Biochemist: The target is an AMP-binding enzyme C-terminal domain-containing protein from Acidobacteriota.

Target sequence: MATGDKFFCDSEGYYHYCGRADDMLKVAGMWVSPMEVENALLGHPYIAEAAVVGATDERGLSYSVAHVVLRGNAQGSEKLAAEICEHVKARLVSYKVPREVRFCAELPKTVTGKIQRFKLRGA

Starting antibody Fv, each chain numbered sequentially: VH: EVQLVQSGAEVKKPGASVKVSCEASGYNFAKRGINWVRQATGQGPEWMGWMSLKYEVIGYAQKFQGRVTLTGDTSISTAYMELSSLRSEDTAVYYCARSFARRGGSNDLYFDLWGRGTLVTVSS VL: DIVMTQSPSILSASVGDRVTITCRASQTIKNYLAWYQQKPAEAPKLLIYKASSLYSGVPSRFSGSGSGTEFTLTISSLQPDDFGIYYCQQHYGSTINFGQGTKVEIK

Backbone model:
Amino acid sequence: MATGDKFFCDSEGYYHYCGRADDMLKVAGMWVSPMEVENALLGHPYIAEAAVVGATDERGLSYSVAHVVLRGNAQGSEKLAAEICEHVKARLVSYKVPREVRFCAELPKTVTGKIQRFKLRGA
Amino acid sequence: EVQLVQSGAEVKKPGASVKVSCEASGYNFAKRGINWVRQATGQGPEWMGWMSLKYEVIGYAQKFQGRVTLTGDTSISTAYMELSSLRSEDTAVYYCARSFARRGGSNDLYFDLWGRGTLVTVSS
Amino acid sequence: DIVMTQSPSILSASVGDRVTITCRASQTIKNYLAWYQQKPAEAPKLLIYKASSLYSGVPSRFSGSGSGTEFTLTISSLQPDDFGIYYCQQHYGSTINFGQGTKVEIK
């Protein structure tokens, strides 16, 4: 393979695409663009930064998790997490809505400021 | 008319607390974020924190964490900022400011409506 | 926190001059930058948002440009009403930071 694309295989035998820019996630057999979901999240008035990654539940099923930094150093809440999901649901098809929203003080970044999504997997 | 009306100037001694009010009129108070910004003479503005009553969300600048408390009362469209353990360095004009919302959806943290400011003087 | 550094600190110009004010961020803030004007004894007023979008009611002689770490505010033909202090403000990160200001004085 003469590409920079990388995959990992979960415990259920599903391959998860984890290569470079605009990497697609496969969630319950459906392709989900992290960038598309992140763009929708960043349209929310209280979201400063967002990173969408894949995760695997106890049954080995893949789902998406939104890691969100709120504007103004705000603390997250269940109410806000639900509203953020409604925000995405109003803009994207239902299977692209993150199953989980996690609030973070910061996202891991390279020295050049690029978000290091691989560090969020398995968190 | 759309406006934010702040309480009057206050003179305080070191160690005391001050509570500044900000009454909104002419728009739906609960649907827009309220920010607090202070400015000492000859210096740039310094953001202190903000709140959203709709989402019950409050954020504080780290510098003020533990000393500032933001509250609001939707029944009278009023936000409050309380700053405790005052020092002479806290002498400043304190502004409330509304978060900007553009047509087309995002509620960016630009401040399109400001109160006139409340001078708080802390002197021994 | 993202350090916002404005230059110059003080700018003296004549009515009719083209005036340019620079704001630099310590890290990329993309286009999440606003410009404000503050006249003596008044609150700041929003001029420009999203680096280059003119706020409603602001005269067209004001314009903004830039992205990433370097931004400019330009007044194409300075008017007497334009003296005062100008601030840039970022909201890209989890905090909000202002520059320290540029005072525009009319000669």
């Amino acid at each position: 393979m003469a590409t920079g694309d990388k995959f990992f295989c979960d415990s259920e035998g599903y391959y998860h695409y984890c290569g470079r820019a605009d990497d697609m996630l496969k969630v319950a057999g459906m392709w989900v663009s992290p960038m598309e979901v992140e763009n929708a999240l960043l349209g929310h008035p209280y979201i400063a930064e967002a990173a969408v990654v894949g995760a695997t539940d106890e049954r080995g099923l893949s789902y998406s998790v939104a890691h969100v930094v709120l504007r103004g150093n705000a603390q997250g809440s269940e109410k806000l997490a639900a509203e953020i999901c409604e925000h995405v649901k109003a803009r994207l098809v239902s299977y692209k809505v993150p199953r989980e929203v996690r609030f973070c003080a910061e996202l891991p970044k390279t020295v050049t400021g690029k978000i290091q999504r691989f560090k969020l997997r398995g968190a | 008319e759309v406006q934010l009306v702040q309480s009057g100037a206050e003179v305080k001694k070191p160690g005391a607390s001050v509570k500044v009010s900000c009454e909104a009129s002419g728009y739906n108070f609960a649907k827009r974020g309220i920010n607090w910004v202070r400015q000492a003479t000859g210096q740039g503005p310094e953001w202190m924190g903000w709140m959203s009553l709709k989402y019950e969300v409050i954020g504080y600048a780290q510098k003020f964490q533990g000393r500032v408390t933001l509250t609001g009362d939707t029944s009278i469209s009023t936000a409050y900022m309380e700053l405790s353990s005052l020092r002479s360095e806290d002498t400043a004009v304190y502004y409330c400011a509304r978060s900007f919302a553009r047509r087309g959806g995002s509620n960016d943290l630009y401040f399109d409506l400001w109160g006139r400011g409340t001078l708080v003087t802390v002197s021994s | 926190d993202i350090v916002m550094t404005q230059s110059p600190s003080i700018l003296s110009a004549s009515v009719g001059d083209r005036v340019t004010i620079t704001c630099r961020a310590s890290q990329t803030i993309k286009n999440y930058l606003a410009w404000y004007q503050q006249k003596p004894a008044e609150a700041p007023k929003l001029l420009i948002y999203k680096a280059s979008s003119l706020y409603s009611g602001v005269p067209s002689r004001f314009s903004g440009s830039g992205s990433g770490t370097e931004f400019t505010l330009t007044i194409s033909s300075l008017q007497p009403d334009d003296f005062g202090i100008y601030y840039c403000q970022q909201h890209y990160g989890s905090t909000i930071n202002f520059g320290q200001g540029t005072k525009v004085e009319i000669k």

Structural biologist: Every structure and outcome here is a model's prediction, untested by experiment.

Biochemist: Do VH G59V and VH S106L together improve binding, or are they a liability?

Structural biologist: They're a predicted liability. G59, in CDR-H2, brushes target G72, N73 and A74, and S106, in CDR-H3, grazes target G43. The variant has no reliable pose. Either larger side chain might crowd the target.

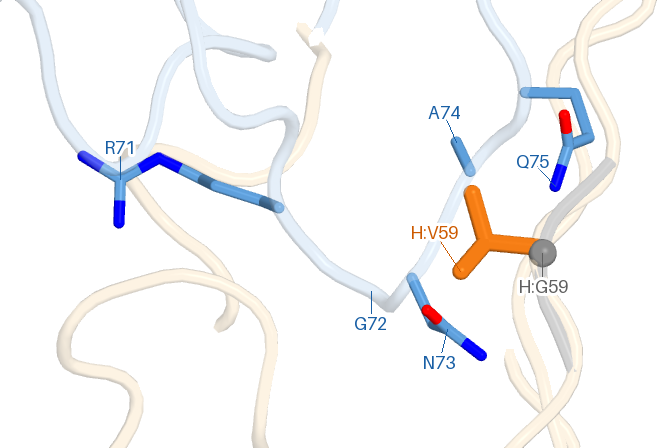
VH G59V overlaid on the earlier pose near target G72 to A74, with the old side chain gray, the new orange and target residues blue. In every panel, a dashed line is a polar contact in that particular model; the text counts only contacts that most of the models share.

Biochemist: Any binding penalty from VH G59L alone?

Structural biologist: Yes, a predicted penalty, again without a trustworthy pose. Glycine has no side chain, and the target's G72 to A74 loop probably leaves too little room for leucine or valine.

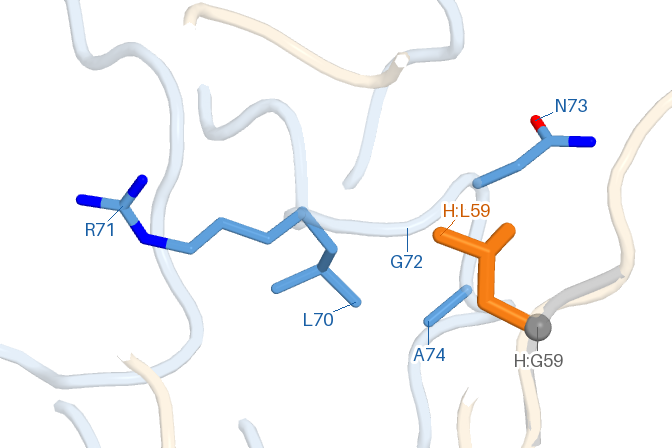
VH G59L overlaid on the earlier pose near target G72 to A74.

Biochemist: Is VL I96F bad news for binding?

Structural biologist: No, it's very good news in the prediction, and becomes the incumbent. In CDR-L3, isoleucine makes no lasting contact, whereas phenylalanine packs against target R71 and G72. A flat ring plausibly suits the exposed backbone around a glycine. VL Y32 also gains packing on R71, and VL G93 a backbone hydrogen bond with G72, though some CDR-H2 contacts disappear.

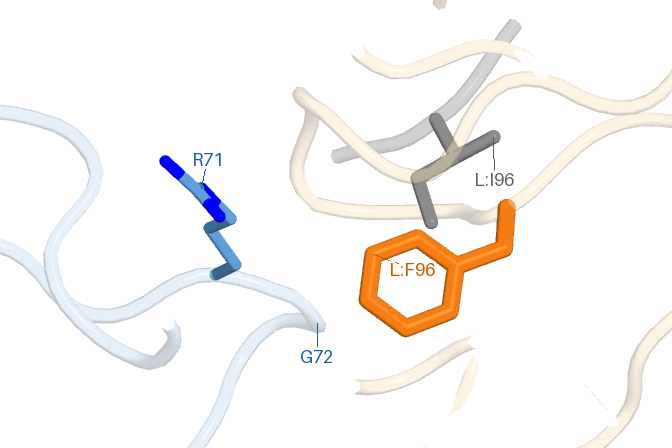
VL I96F beside target R71 and G72.

Biochemist: Does the variant with VH Y55F and VH D108E retain, exceed or fall short of the incumbent's binding?

Structural biologist: It retains it, by prediction, and the incumbent stays. Either ring at 55 lies against target Y46, L80 and E83, with the backbone hydrogen-bonded to S77, so the hydroxyl looks dispensable. Either acid at 108 only skims target P45.

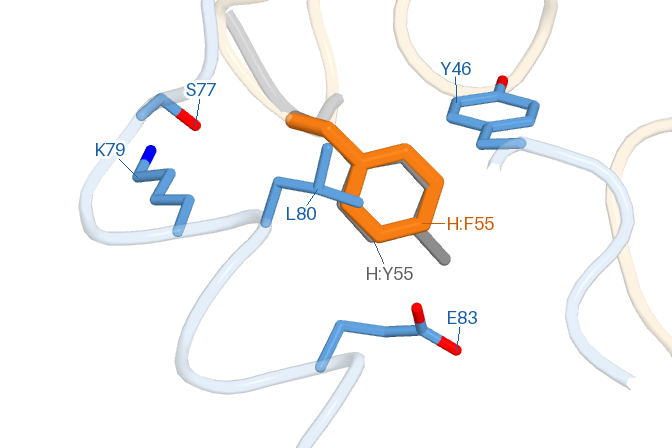
VH Y55F among target Y46, S77, L80 and E83.

Biochemist: Are VL G93L and VL F96L together an improvement or a liability?

Structural biologist: A large predicted liability. In the incumbent, G93 hydrogen-bonds to the backbone of target G72, and F96 covers R71 and G72. With both replaced, no dependable pose emerges, and this pair alone can't apportion blame.

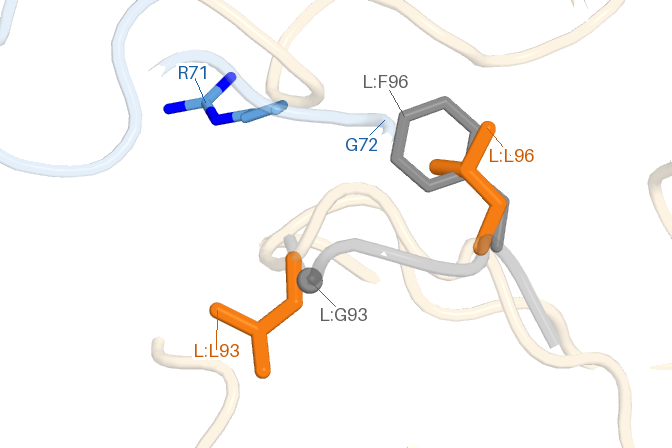
VL G93L and F96L overlaid on the earlier pose near target R71 and G72.

Biochemist: Any penalty from VL F96L by itself?

Structural biologist: Yes, a heavy one in the model, and the pose is again uncertain. Leucine is hydrophobic too, so the packing on target R71 and G72 seems to need the ring's shape.

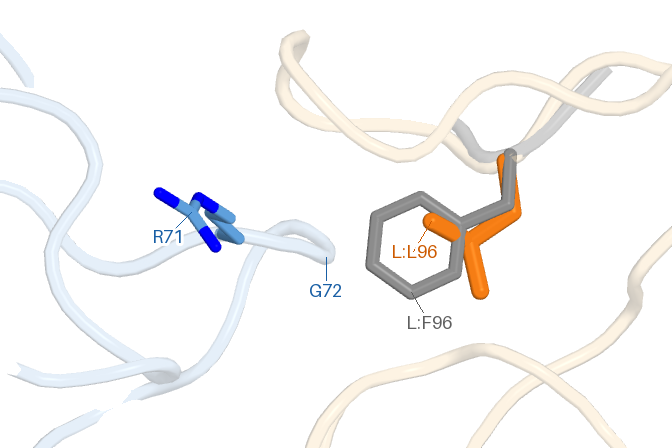
VL F96L overlaid on the earlier pose near target R71 and G72.

Biochemist: Is combining VH S52N with VL T95S bad news?

Structural biologist: No, it's predicted good news, and both join the incumbent. VH S52 by now hardly reaches target Y46, while the longer asparagine hydrogen-bonds to it, although VH Y55 stops packing there. Neither residue at VL 95 makes steady contact. The new bond is a plausible cause, but neither replacement is isolated.

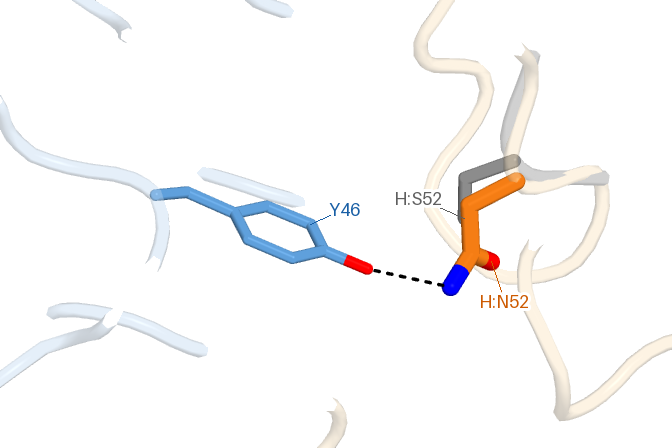
VH S52N beside target Y46.

Biochemist: How does VL F96Q compare with the incumbent?

Structural biologist: It falls far short in predicted binding. The ring's packing on target R71 and G72 shrinks to a glancing touch of G72. The backbone of VL H91 gains a hydrogen bond to R71, but a flexible, polar side chain appears a poor substitute for the ring.

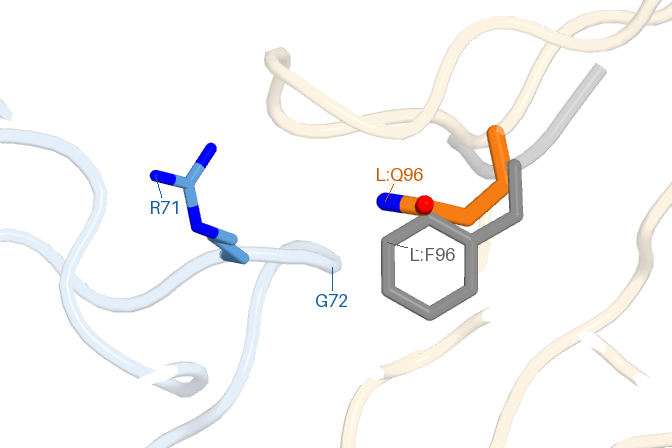
VL F96Q beside target R71 and G72.

Biochemist: Does VL G93S help, or is it a liability?

Structural biologist: It's a computed liability. Glycine's backbone hydrogen bond with target G72 goes, and serine merely brushes R71 and G72. Glycine may let this loop adopt the geometry that bond needs.

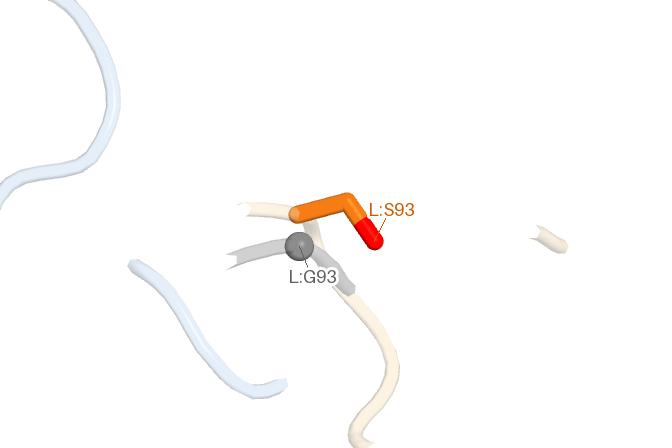
VL G93S, with no target residue close enough to be drawn.

Biochemist: Any penalty from VH E56L with VH D108R?

Structural biologist: Yes, a large predicted penalty. E56, in CDR-H2, forms a salt bridge with target K79, and leucine keeps the packing but cannot pair with the charge. R108 only grazes target P45, Y46 and E83, while VH N107 loses packing on Y46. I suspect the lost bridge, though either replacement could contribute.

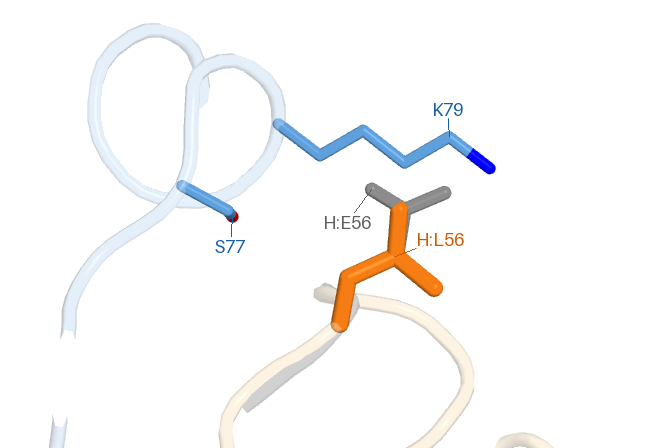
VH E56L near target S77 and K79.

Biochemist: Is VL Y32L bad news?

Structural biologist: Neither good nor bad, the model says, so tyrosine stays. This CDR-L1 ring packs against target R71, which leucine scarcely reaches. That packing seems expendable here.

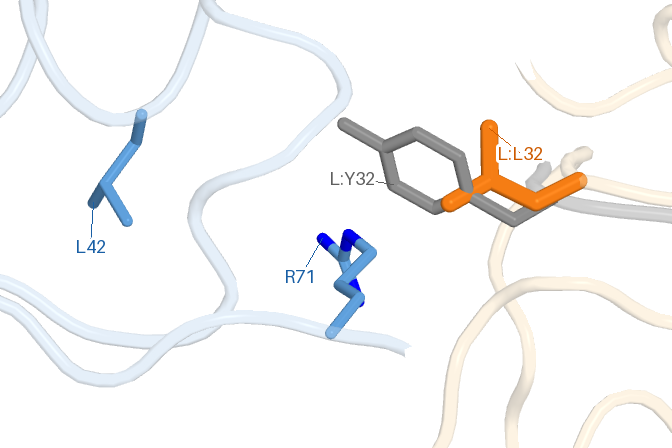
VL Y32L near target L42 and R71.

Biochemist: Where does the variant with VH R103P, VL H91L and VL G93S stand against the incumbent?

Structural biologist: It exceeds it in predicted binding, and all three carry forward. VH R103, in CDR-H3, has no stable contact, whereas proline nestles against target H44, Y46 and E83 and may stiffen its loop. VL 91 skims R71 before and after. VL S93 again gives up the bond to G72, only brushing A48 and R71. Since G93S alone is unfavorable, proline is the likeliest contributor, though it isn't isolated.

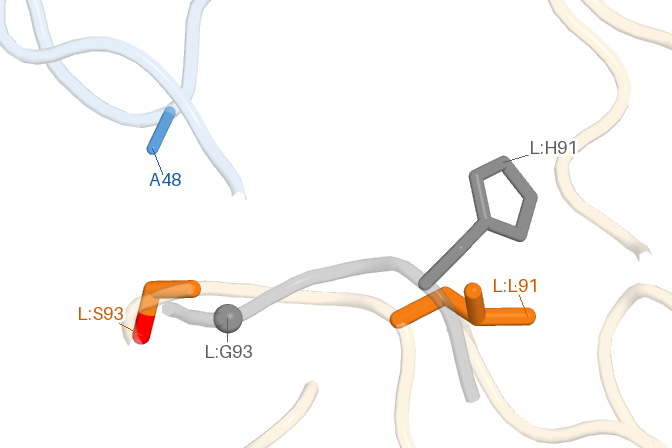
VL G93S and H91L near target A48.

Biochemist: Is VL F96I now an improvement or a liability?

Structural biologist: A severe predicted liability. Isoleucine fails to keep the contact with target R71 and G72, and VL Y32 loses both its packing and its hydrogen bond to R71. A new bond from the VL L91 backbone to R71 apparently can't make up for the ring.

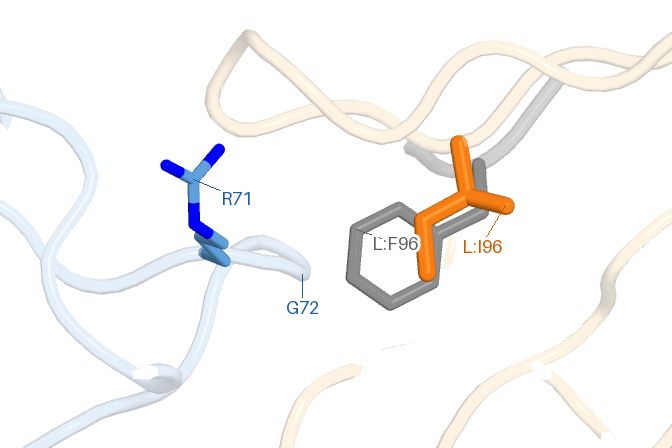
VL F96I beside target R71 and G72.

Biochemist: Any penalty from VH N52S, E56D and P103R together?

Structural biologist: Yes, a penalty is predicted. Serine gives up asparagine's hydrogen bond and packing with target Y46, and arginine loses proline's contacts with H44, Y46 and E83. Aspartate preserves the salt bridge to K79, so the losses around Y46 are the more likely explanation.

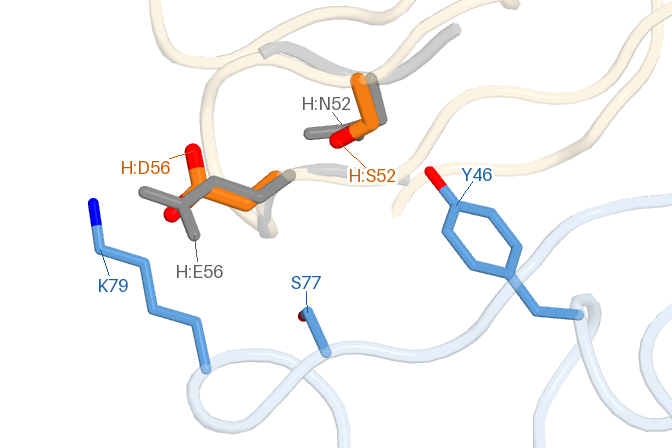
VH E56D and N52S near target Y46, S77 and K79.

Biochemist: Are VH G33I, W50N and P103N together bad news?

Structural biologist: Yes, very bad news in the model, with no credible pose. In the incumbent, W50 spans target Y46, G72 and A74 and hydrogen-bonds to the G72 backbone, P103 packs on H44, Y46 and E83, and G33 just touches Y46. Lost packing or crowding at 33 could each be responsible.

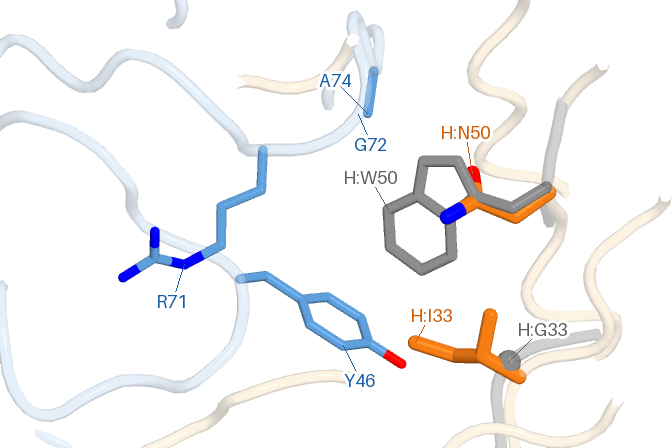
VH W50N and G33I overlaid on the earlier pose near target Y46, G72 and A74.

Biochemist: Does VH E56K retain, exceed or fall short of the incumbent's binding?

Structural biologist: It's predicted to fall far short. Lysine still packs against target K79, but the salt bridge gives way to neighboring positive charges, which probably repel.

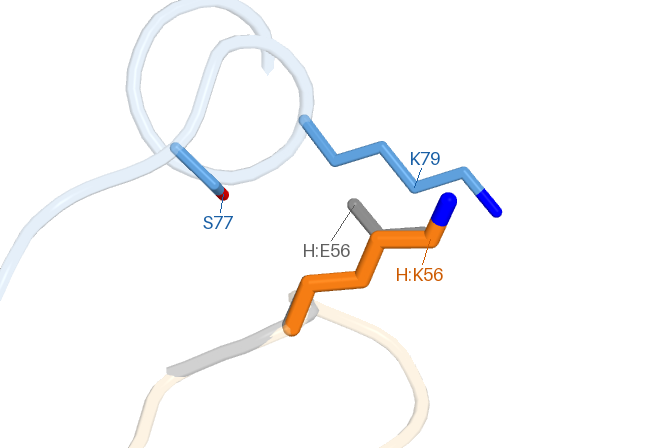
VH E56K near target S77 and K79.

Biochemist: Which design is best overall?

Structural biologist: The one carrying VH S52N and R103P with VL H91L, G93S, T95S and I96F. Its predicted binding is far better than the start's, and its modelled interface is confident.

Final sequence: VH: EVQLVQSGAEVKKPGASVKVSCEASGYNFAKRGINWVRQATGQGPEWMGWMNLKYEVIGYAQKFQGRVTLTGDTSISTAYMELSSLRSEDTAVYYCARSFARPGGSNDLYFDLWGRGTLVTVSS VL: DIVMTQSPSILSASVGDRVTITCRASQTIKNYLAWYQQKPAEAPKLLIYKASSLYSGVPSRFSGSGSGTEFTLTISSLQPDDFGIYYCQQLYSSSFNFGQGTKVEIK

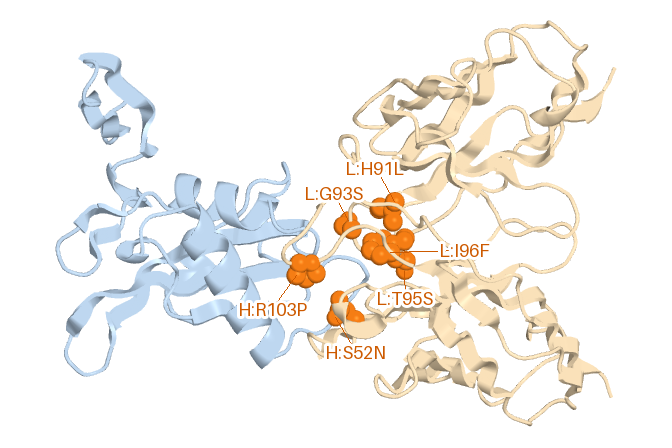
The final complex, with the target pale blue, the binder pale orange and side chains that differ from the start as orange spheres.

Biochemist: What does this target want from a binder?

Structural biologist: The predictions favor a close fit around its R71 to Q75 loop, above all an aromatic ring at VL 96 against R71 and G72. VH W47 and W50 also pack on that loop, while the backbones of VH I58 and Y60 and VL Y92 and S94 hydrogen-bond to it.

Around target Y46, they favor a hydrogen-bonding asparagine at VH 52 and a compact proline at VH 103, though both are judged only alongside other replacements. Target K79 calls for an acid at VH 56, and L80 and E83 accept either tyrosine or phenylalanine at VH 55.

They argue against bulk in place of VH G59, isoleucine, leucine or glutamine at VL 96, and losing or reversing the negative charge opposite K79.